# Reading an Interface Change by Change: A Minibinder for a Bacterial Thioredoxin Family Protein

The target is a thioredoxin family protein from bacteria.

Target sequence: MAIRRLRLSDLGGNNMADHSVVTKERFDQGFRYQDYIDQINVNKDRFQRYYDTAIDVVDENDTKDFKDLMNGPGGATRVMVVGEDWCPDVYRGMPLIARIAEVSGMDLRIFPRDSHLDIMNEFLKDGQFQSIPAVVFYTEGHEYLCHWIERPALANKDMAEINNKIETEMAGQDEQTVRRARRDQINGRFPDWQKATVQELKELISKAVNK

Starting minibinder, the first current lead: QSAAERLARLRILQEEFRKYLNYVLDEFADDDGSGSSSSDEEMRRQLNIMRSRFQRRMRKVLEQQ

Backbone model:
Amino acid sequence: MAIRRLRLSDLGGNNMADHSVVTKERFDQGFRYQDYIDQINVNKDRFQRYYDTAIDVVDENDTKDFKDLMNGPGGATRVMVVGEDWCPDVYRGMPLIARIAEVSGMDLRIFPRDSHLDIMNEFLKDGQFQSIPAVVFYTEGHEYLCHWIERPALANKDMAEINNKIETEMAGQDEQTVRRARRDQINGRFPDWQKATVQELKELISKAVNK
Amino acid sequence: QSAAERLARLRILQEEFRKYLNYVLDEFADDDGSGSSSSDEEMRRQLNIMRSRFQRRMRKVLEQQ
């Protein structure tokens, strides 16, 4: 079956709802967060670590903002995450989405990517890449609002700068030493990446619900 | 699909695999010397899953003549 590449229309939600493979019924079949965690094969400790960080990152003002974005007219009451447990961007990002859903009351459902490529192919990064996590927001009536993919812009900037610094300052050092340093520098940035993600999500959802 | 479109899809999958392989290798870099058997086992499991998933997706692209 050819995977139809869907482009979300700027002009009307009904055409997208009529053509999406993510019906309300299908959304309801997705894993709730704890059920997802209970059945993953790898990285349970990493999912927990980034959830623990997310507890501090999502503060009282953020909680209020997400509740306001959920409870207003046409609000974002449902969130779907497409991901895989082996993917670092997923175990970094999905726990934050889980914390946001927990404090706001949004209904979170999770779908593994590689057994749901028809879903994944509706949310391609740059129209080409099956990048994960893909985080998709819907109204109570299950109308598409917006989606966010993979990582915040700050993370892309920081990773490029870290890689350049490592290449300059650690040229000639053994591979394990270089990888350890890169991991440690990335891990040092991660709480700021979570804060950036929270801000990007608030801006993205606000734009969608206030139109 | 044309052969060019199929080749482009294969290149996208290969770049995804290379990207995530490097992420995993970074995440499991040894902090305290070699020899943690539980860390090595988790890395091996993760790499095996990734390789299996990558091979399956590549095969599907090749079969979509």

The structures here are computed models, and every reported effect on binding comes from a computational interface score, not from an experiment.

## 1. Ala29 to Leu

Q: Ala29 sits in the loop after the binder's helix 1, beside the target's Arg179 and Arg180. What happens when this small residue becomes leucine?

A: The candidate is far inferior by the score, so the current lead stays. In the lead, Ala29 touches both arginines, and its backbone hydrogen-bonds to the target's Arg183. With Leu29 the model gives no trustworthy placement of the binder, so its new contacts cannot be read. One inference is that the larger side chain is hard to accommodate here.

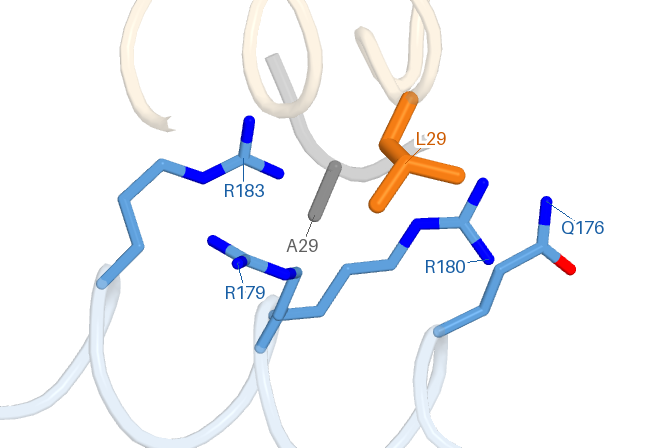
Close-up of Ala29 to Leu, with the old side chain in gray, the new one in orange and the target's Gln176, Arg179, Arg180 and Arg183 in blue. Dashes in these pictures mark polar contacts in a single prediction; some don't hold up in repeat predictions, and the text doesn't count them.

## 2. Ala29 to Glu with Met50 to Leu

Q: This candidate puts an acid at loop position 29, among the target's arginines, and also changes Met50, a helix 2 residue resting against the target's Trp86, to leucine. How does the pair do?

A: It underperforms the current lead in silico by a wide margin and is dropped. An acid near arginines looks sensible on charge alone, yet the model again cannot place the binder reliably. Neither new side chain has contacts that can be interpreted, so they don't explain the result. Because the changes came together, the blame cannot be divided between them.

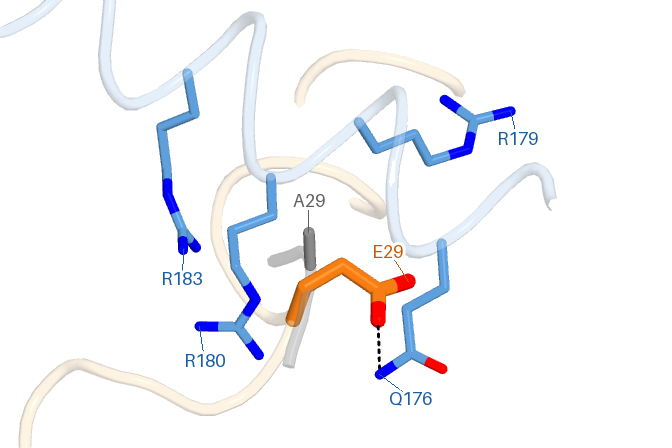
Close-up of Ala29 to Glu, with the target's Gln176, Arg179, Arg180 and Arg183.

## 3. Ile12 to Met

Q: Ile12, on helix 1, lies against the target's Phe129. Can methionine, another hydrophobic residue, take its place?

A: By the score this candidate is inferior, and Ile12 stays in the lead. Met12 still touches Phe129, so the local contact survives. The losses are elsewhere: the binder's Glu27 no longer hydrogen-bonds to the target's Tyr91, Asp31 loses its salt bridge with Arg183, and Arg53 loses the one with Asp114. These weaker polar contacts may account for the drop, though why a change at position 12 should disturb them is unclear.

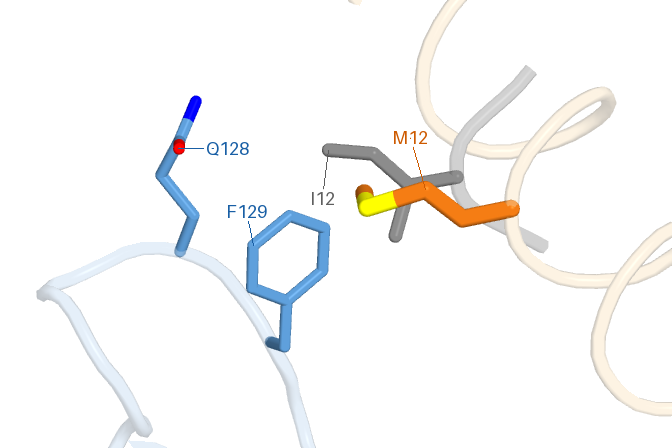
Close-up of Ile12 to Met, with the target's Gln128 and Phe129.

## 4. Glu16 to Gln with Arg45 to Asn

Q: Glu16, on helix 1, forms a salt bridge with the target's Arg113. Arg45, on helix 2, touches the target's Val42 and hydrogen-bonds to the backbone of Asn41. What if both become uncharged amides?

A: The candidate underperforms in silico, and neither change is kept. Gln16 finds new partners, touching Phe129 and hydrogen-bonding to Ser131 and to the backbone of Gln130, but it gives up the salt bridge. Asn45 keeps no lasting contact with the target. Losing the negative charge opposite Arg113 is a plausible cause, but the pairing leaves each change's share unknown.

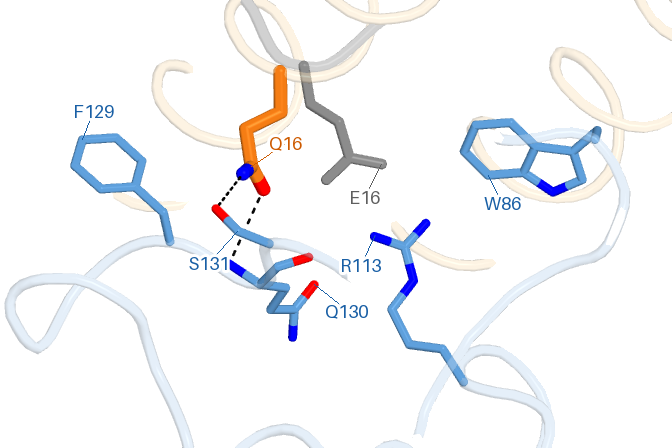
Close-up of Glu16 to Gln, with the target's Trp86, Arg113, Phe129, Gln130 and Ser131.

## 5. Glu27 to Leu

Q: Glu27, on helix 1, forms salt bridges with the target's Arg46 and Arg92 and hydrogen-bonds to Tyr91. What does a hydrophobic leucine do in its place?

A: Against the current lead, this candidate is far inferior by the score, and Glu27 remains. The model offers no dependable pose, so Leu27 has no contacts worth reading. What is certain is that leucine cannot form either salt bridge or the hydrogen bond. Removing the negative charge that faces two arginines probably contributes to the large drop.

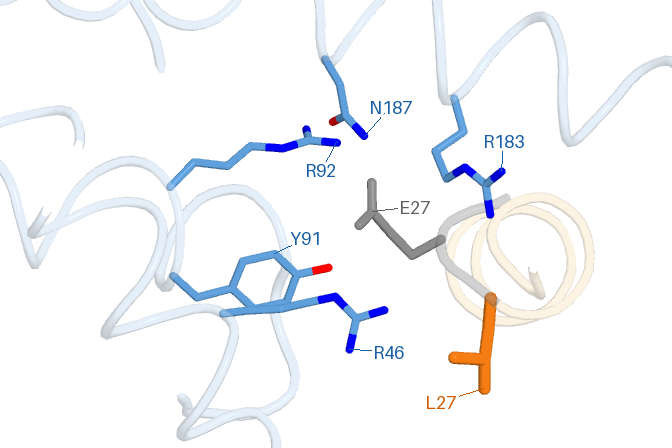
Close-up of Glu27 to Leu, the variant laid onto the earlier design's pose, with the target's Arg46, Tyr91, Arg92, Arg183 and Asn187.

## 6. Asn22 to Ile

Q: Asn22, on helix 1, hydrogen-bonds to the target's Arg179. Would isoleucine, which is greasy rather than polar, serve as well?

A: No, the score places this candidate below the current lead, which keeps Asn22. Ile22 makes only a glancing contact with the target's Arg182, and the hydrogen bond to Arg179 is gone. On helix 2, the binder's Gln46 also loses its contact with Val42. A likely reason is that a hydrocarbon side chain cannot replace a polar partner for arginine.

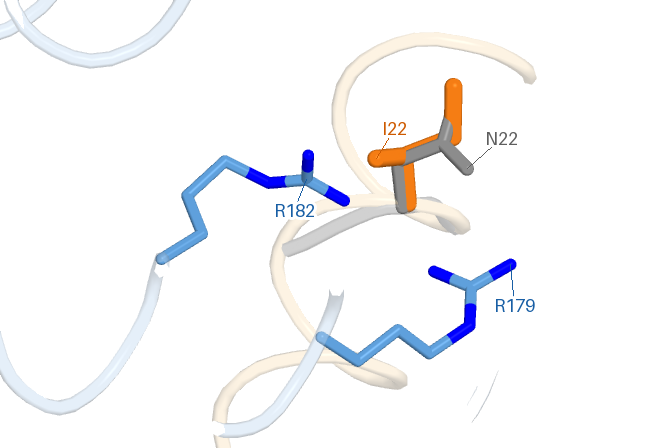
Close-up of Asn22 to Ile, with the target's Arg179 and Arg182.

## 7. Glu16 to Asp

Q: Position 16 on helix 1 faces the target's Arg113. Does a shorter acid, with the same charge, do the job of glutamate?

A: This candidate is inferior in silico, so Glu16 stays. Asp16 still forms the modelled salt bridge with Arg113, and no other contact is seen to change. The contacts therefore don't explain the result. It does suggest that a negative charge alone is not enough here, and that the acid's length may matter too.

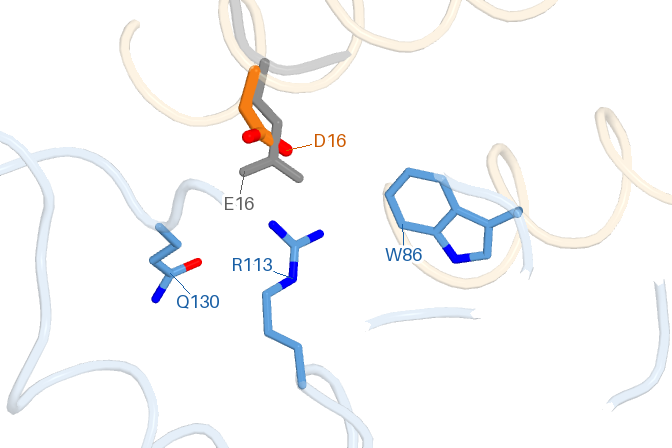
Close-up of Glu16 to Asp, with the target's Trp86, Arg113 and Gln130.

## 8. Arg45 to Glu

Q: Arg45, on helix 2, touches the target's Val42 and hydrogen-bonds to the backbone of Asn41. What does reversing its charge do?

A: Very little: the candidate scores about level with the current lead and is not carried forward. Glu45 still touches Val42 but loses the hydrogen bond to Asn41. Elsewhere, the binder's Val24 gains a contact with the target's Pro88, which may offset that loss. Charge at position 45 seems to count for little.

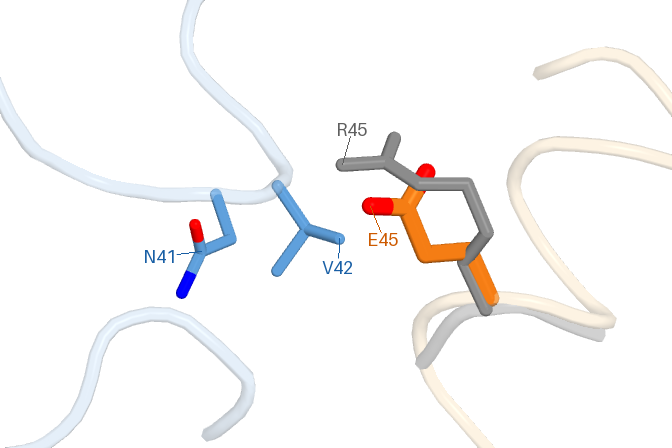
Close-up of Arg45 to Glu, with the target's Asn41 and Val42.

## 9. Asp31 to Glu

Q: Asp31, in the loop after helix 1, forms a salt bridge with the target's Arg183 but also sits near the like-charged Asp184. What does a longer acid do?

A: It makes no clear difference by the score, and the lead keeps Asp31. Glu31 holds no lasting contact with the target, so the salt bridge disappears along with the unfavorable closeness to Asp184. Those two effects may roughly cancel. The binder's Gln46 also loses its contact with Val42.

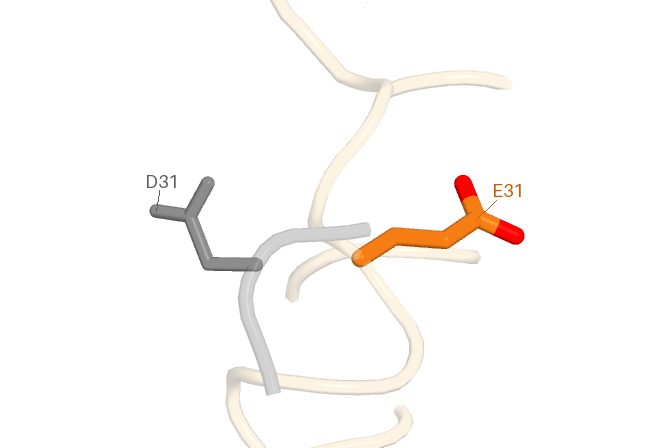
Close-up of Asp31 to Glu, the old binder laid onto the new pose, with no target residue near enough to be drawn.

## 10. Asp26 to Asn

Q: Asp26, on helix 1, forms salt bridges with the target's Arg179 and Arg182. What if asparagine, similar in size but uncharged, replaces it?

A: The candidate is inferior by the score, and Asp26 remains in the lead. Asn26 still touches Arg179 and hydrogen-bonds to it, but both salt bridges are lost. Ile49 on helix 2 gains a contact with the target's Asn41, evidently without making up the difference. Since size barely changes, the missing negative charge is the likeliest cause.

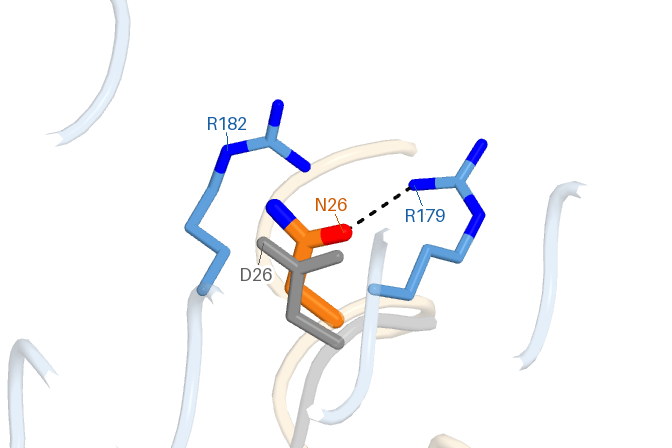
Close-up of Asp26 to Asn, with the target's Arg179 and Arg182.

## 11. Asp26 to Trp

Q: At the same helix 1 position, could a large aromatic side chain work by lying against the target's arginines?

A: It underperforms the current lead in silico by a large margin and is not kept. Trp26 touches Arg182 but has no charge with which to replace the salt bridges to Arg179 and Arg182. Nearby, the binder's Asn22 loses its hydrogen bond to Arg179, while Glu27 gains contact with Tyr91. Lost charge and added bulk may both play a part.

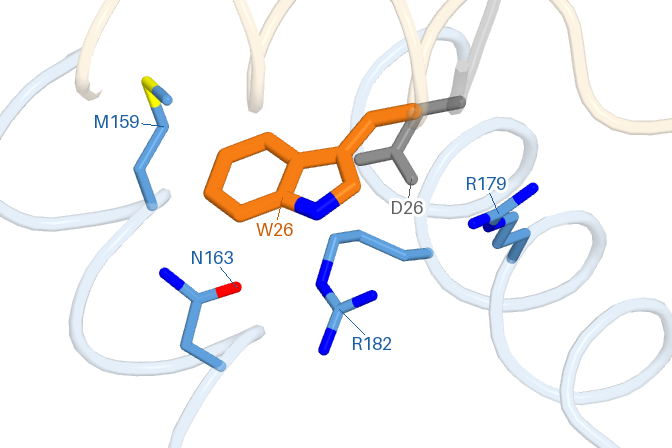
Close-up of Asp26 to Trp, with the target's Met159, Asn163, Arg179 and Arg182.

## 12. Glu27 to Lys with Asp30 to Glu

Q: Here Glu27, the helix 1 partner of the target's Arg46 and Arg92, becomes a positively charged lysine. In the loop, Asp30, whose backbone hydrogen-bonds to the target's Gln176 and Arg180, becomes glutamate. What follows?

A: The candidate is far inferior by the score, and neither change is kept. The model cannot settle on a placement, so the new contacts are unknown. Lysine would bring a positive charge towards two arginines, which should repel it, and that is a reasonable partial explanation. The effect of Glu30 cannot be separated out.

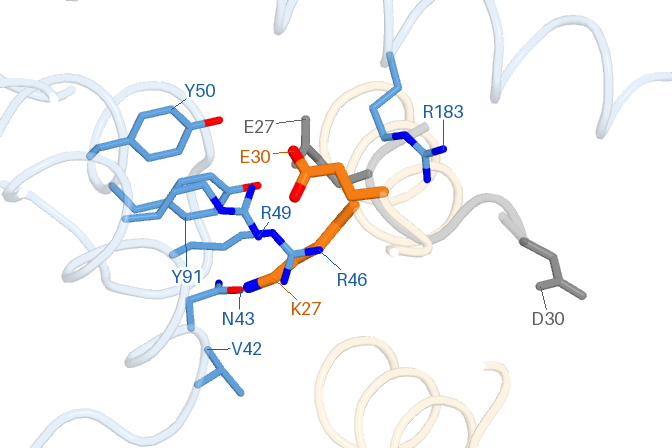
Close-up of Glu27 to Lys and Asp30 to Glu, the variant laid onto the earlier design's pose, with the target's Val42, Asn43, Arg46, Arg49, Tyr50, Tyr91 and Arg183.

## 13. Tyr20 to Val with Arg45 to Leu

Q: Tyr20, on helix 1, lies against the target's Trp86 and Cys87, and Arg45, on helix 2, reaches Val42 and the backbone of Asn41. What if both become aliphatic?

A: The pair comes out on a par with the current lead in silico, so the lead is unchanged. Val20 keeps Trp86 but loses Cys87, and Leu45 keeps Val42 but loses its hydrogen bond to Asn41. The binder's Lys19 gives up a salt bridge with Glu150 and an unfavorable closeness to Arg151, while Val24 gains Pro88. The retained hydrophobic contacts may explain the small net effect, though the two changes could also be offsetting each other.

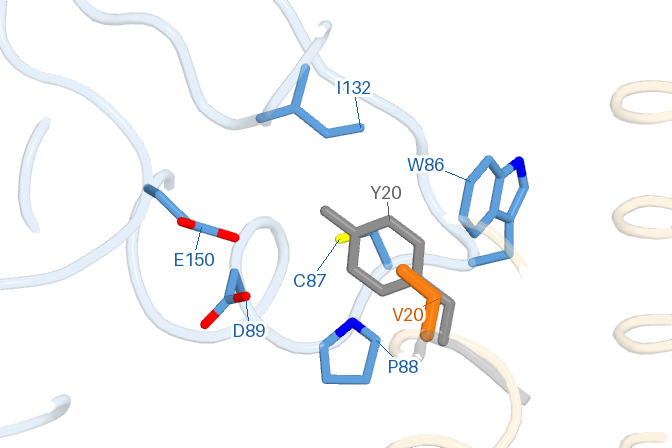
Close-up of Tyr20 to Val, with the target's Trp86, Cys87, Pro88, Asp89, Ile132 and Glu150.

## 14. Asp26 to Tyr with Arg53 to Lys

Q: This candidate swaps the helix 1 acid facing Arg179 and Arg182 for tyrosine. It also changes Arg53, a helix 2 residue in salt bridges with the target's Glu84 and Asp114, to lysine. How does it compare?

A: It is far inferior to the current lead by the score, and both original residues stay. No reliable pose emerges, so neither new side chain's contacts can be judged. Lysine keeps the positive charge at position 53, whereas tyrosine loses the negative one at 26, so the latter is the likelier problem. The pairing leaves that unproven.

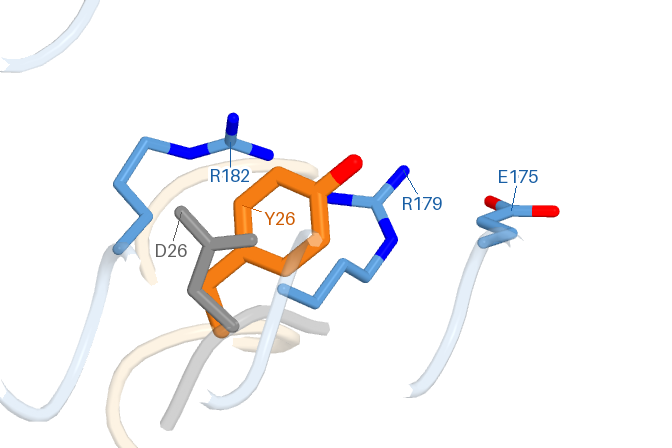
Close-up of Asp26 to Tyr, the variant laid onto the earlier design's pose, with the target's Glu175, Arg179 and Arg182.

## 15. Gln46 to Asn

Q: Gln46, on helix 2, touches the target's Val42 and Trp86 and hydrogen-bonds to Asn43 and to the backbone of Trp86. Can the shorter amide, asparagine, do this work?

A: Yes, the candidate outperforms the current lead in silico, and Asn46 is carried forward. It keeps both hydrogen bonds and the Trp86 contact, giving up only Val42. On helix 1, the binder's Tyr23 trades its hydrogen bond with Arg151 for ones with Asp89 and Arg92. The smaller amide may suit the site because it retains the polar contacts, with the shift at Tyr23 perhaps helping.

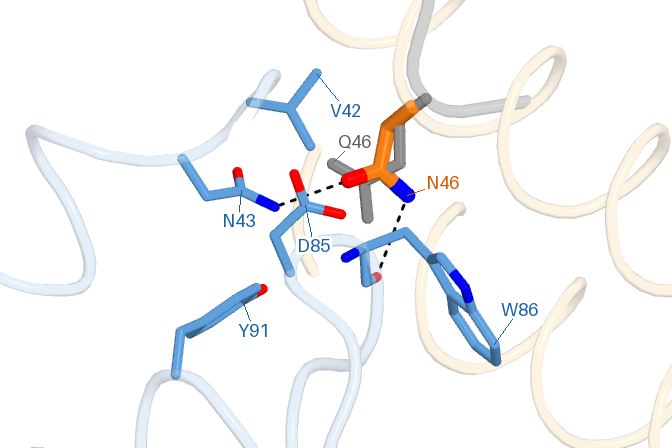
Close-up of Gln46 to Asn, with the target's Val42, Asn43, Asp85, Trp86 and Tyr91.

## 16. Tyr23 to Gln with Asp30 to Pro

Q: Starting from the lead with Asn46, helix 1's Tyr23, which touches the target's Pro88, Asp89 and Met159 and hydrogen-bonds to Asp89 and Arg92, becomes glutamine. Loop residue Asp30, now touching Arg180, becomes proline. Does the pair help?

A: The candidate is superior by the score, so Gln23 and Pro30 join Asn46 in the lead. Gln23 keeps only the hydrogen bond to Asp89. Pro30 touches Gln176, and its backbone hydrogen-bonds to Arg180. Elsewhere, the binder's Ile12 gains Gln128, Glu15 gains Phe129, and Tyr20 hydrogen-bonds to the backbone of Ile132, while Glu42 loses its bond to the backbone of Asn43. These gains may outweigh the losses at position 23, but neither change can be credited alone.

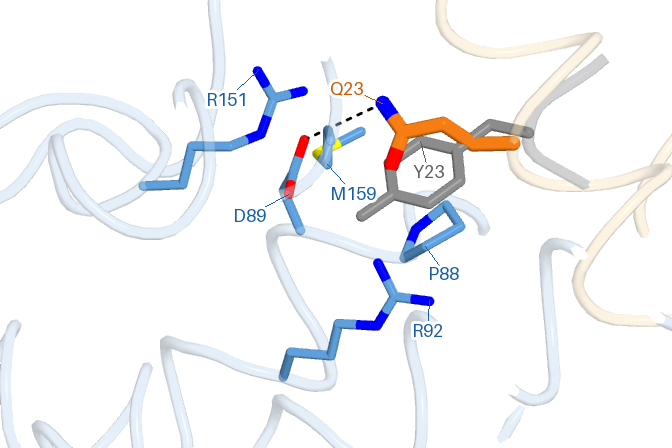
Close-up of Tyr23 to Gln, with the target's Pro88, Asp89, Arg92, Arg151 and Met159.

## 17. Ala29 to Val

Q: Loop position 29 comes up again, now in the lead with Gln23, Pro30 and Asn46. What does valine, larger than alanine but smaller than leucine, do beside the target's arginines?

A: It scores about the same as the current lead and is not carried forward. Val29 keeps the contacts with Arg179 and Arg180 and the backbone hydrogen bond to Arg183, and it adds contacts with Gln176 and the side of Arg183. The binder's Asp32 also gains a salt bridge with Arg180. These extras bring no clear predicted benefit, but a modest increase in size appears to be tolerated.

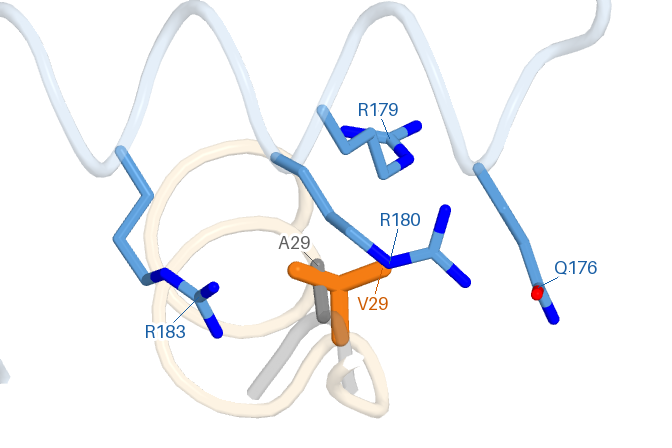
Close-up of Ala29 to Val, with the target's Gln176, Arg179, Arg180 and Arg183.

## The final design

The best design overall is the one carrying Tyr23 to Gln, Asp30 to Pro and Gln46 to Asn. By the score it is far superior to the starting design, and its modelled interface is confident.

Final sequence: QSAAERLARLRILQEEFRKYLNQVLDEFAPDDGSGSSSSDEEMRRNLNIMRSRFQRRMRKVLEQQ

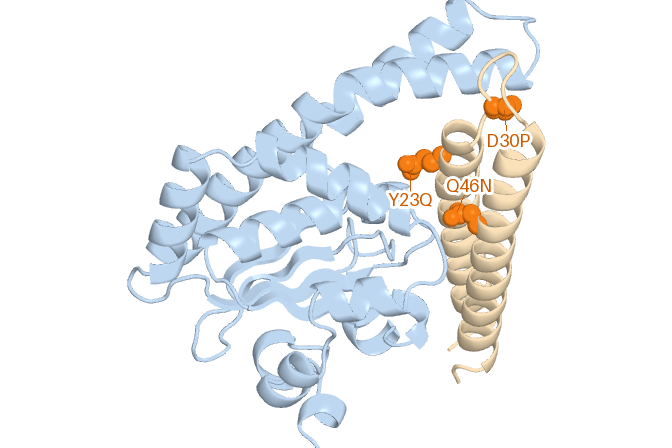
The whole final complex, with the target in pale blue, the binder in pale orange, and the side chains that differ from the starting design as orange spheres.

## What this target wants from a binder

Above all, the predictions favor acids on helix 1 facing the target's arginines. Position 26 wants aspartate, opposite Arg179 and Arg182: asparagine and tryptophan both score worse, as does tyrosine in a paired change. Position 27 wants glutamate, opposite Arg46 and Arg92. Leucine there is heavily penalized, and so is lysine, though lysine was tried only alongside a second change. Position 16 favors glutamate opposite Arg113, since even aspartate falls short.

Between these acids, position 22 favors polar asparagine near Arg179 over isoleucine, and position 12 favors isoleucine over methionine against Phe129.

On helix 2, position 46 favors a short amide, asparagine, which bonds to Asn43 and the backbone of Trp86. Ile49 and Met50 add hydrophobic contact with Trp86, but neither was tested alone. Arg53 has acidic partners in Glu84 and Asp114, and its one replacement was also part of a pair.

In the loop, position 29 favors a small residue: alanine and valine score alike, while leucine is far worse. Glutamate also fared badly there, though together with a change at 50. Gln23 and Pro30 are favored as a pair, with their separate merits unknown.

Some positions look forgiving. Position 45 accepts glutamate, and leucine in a paired change, while position 31 accepts either acid. What the predictions most clearly advise against is removing the negative charges that face the arginines, or placing a bulky side chain at position 29.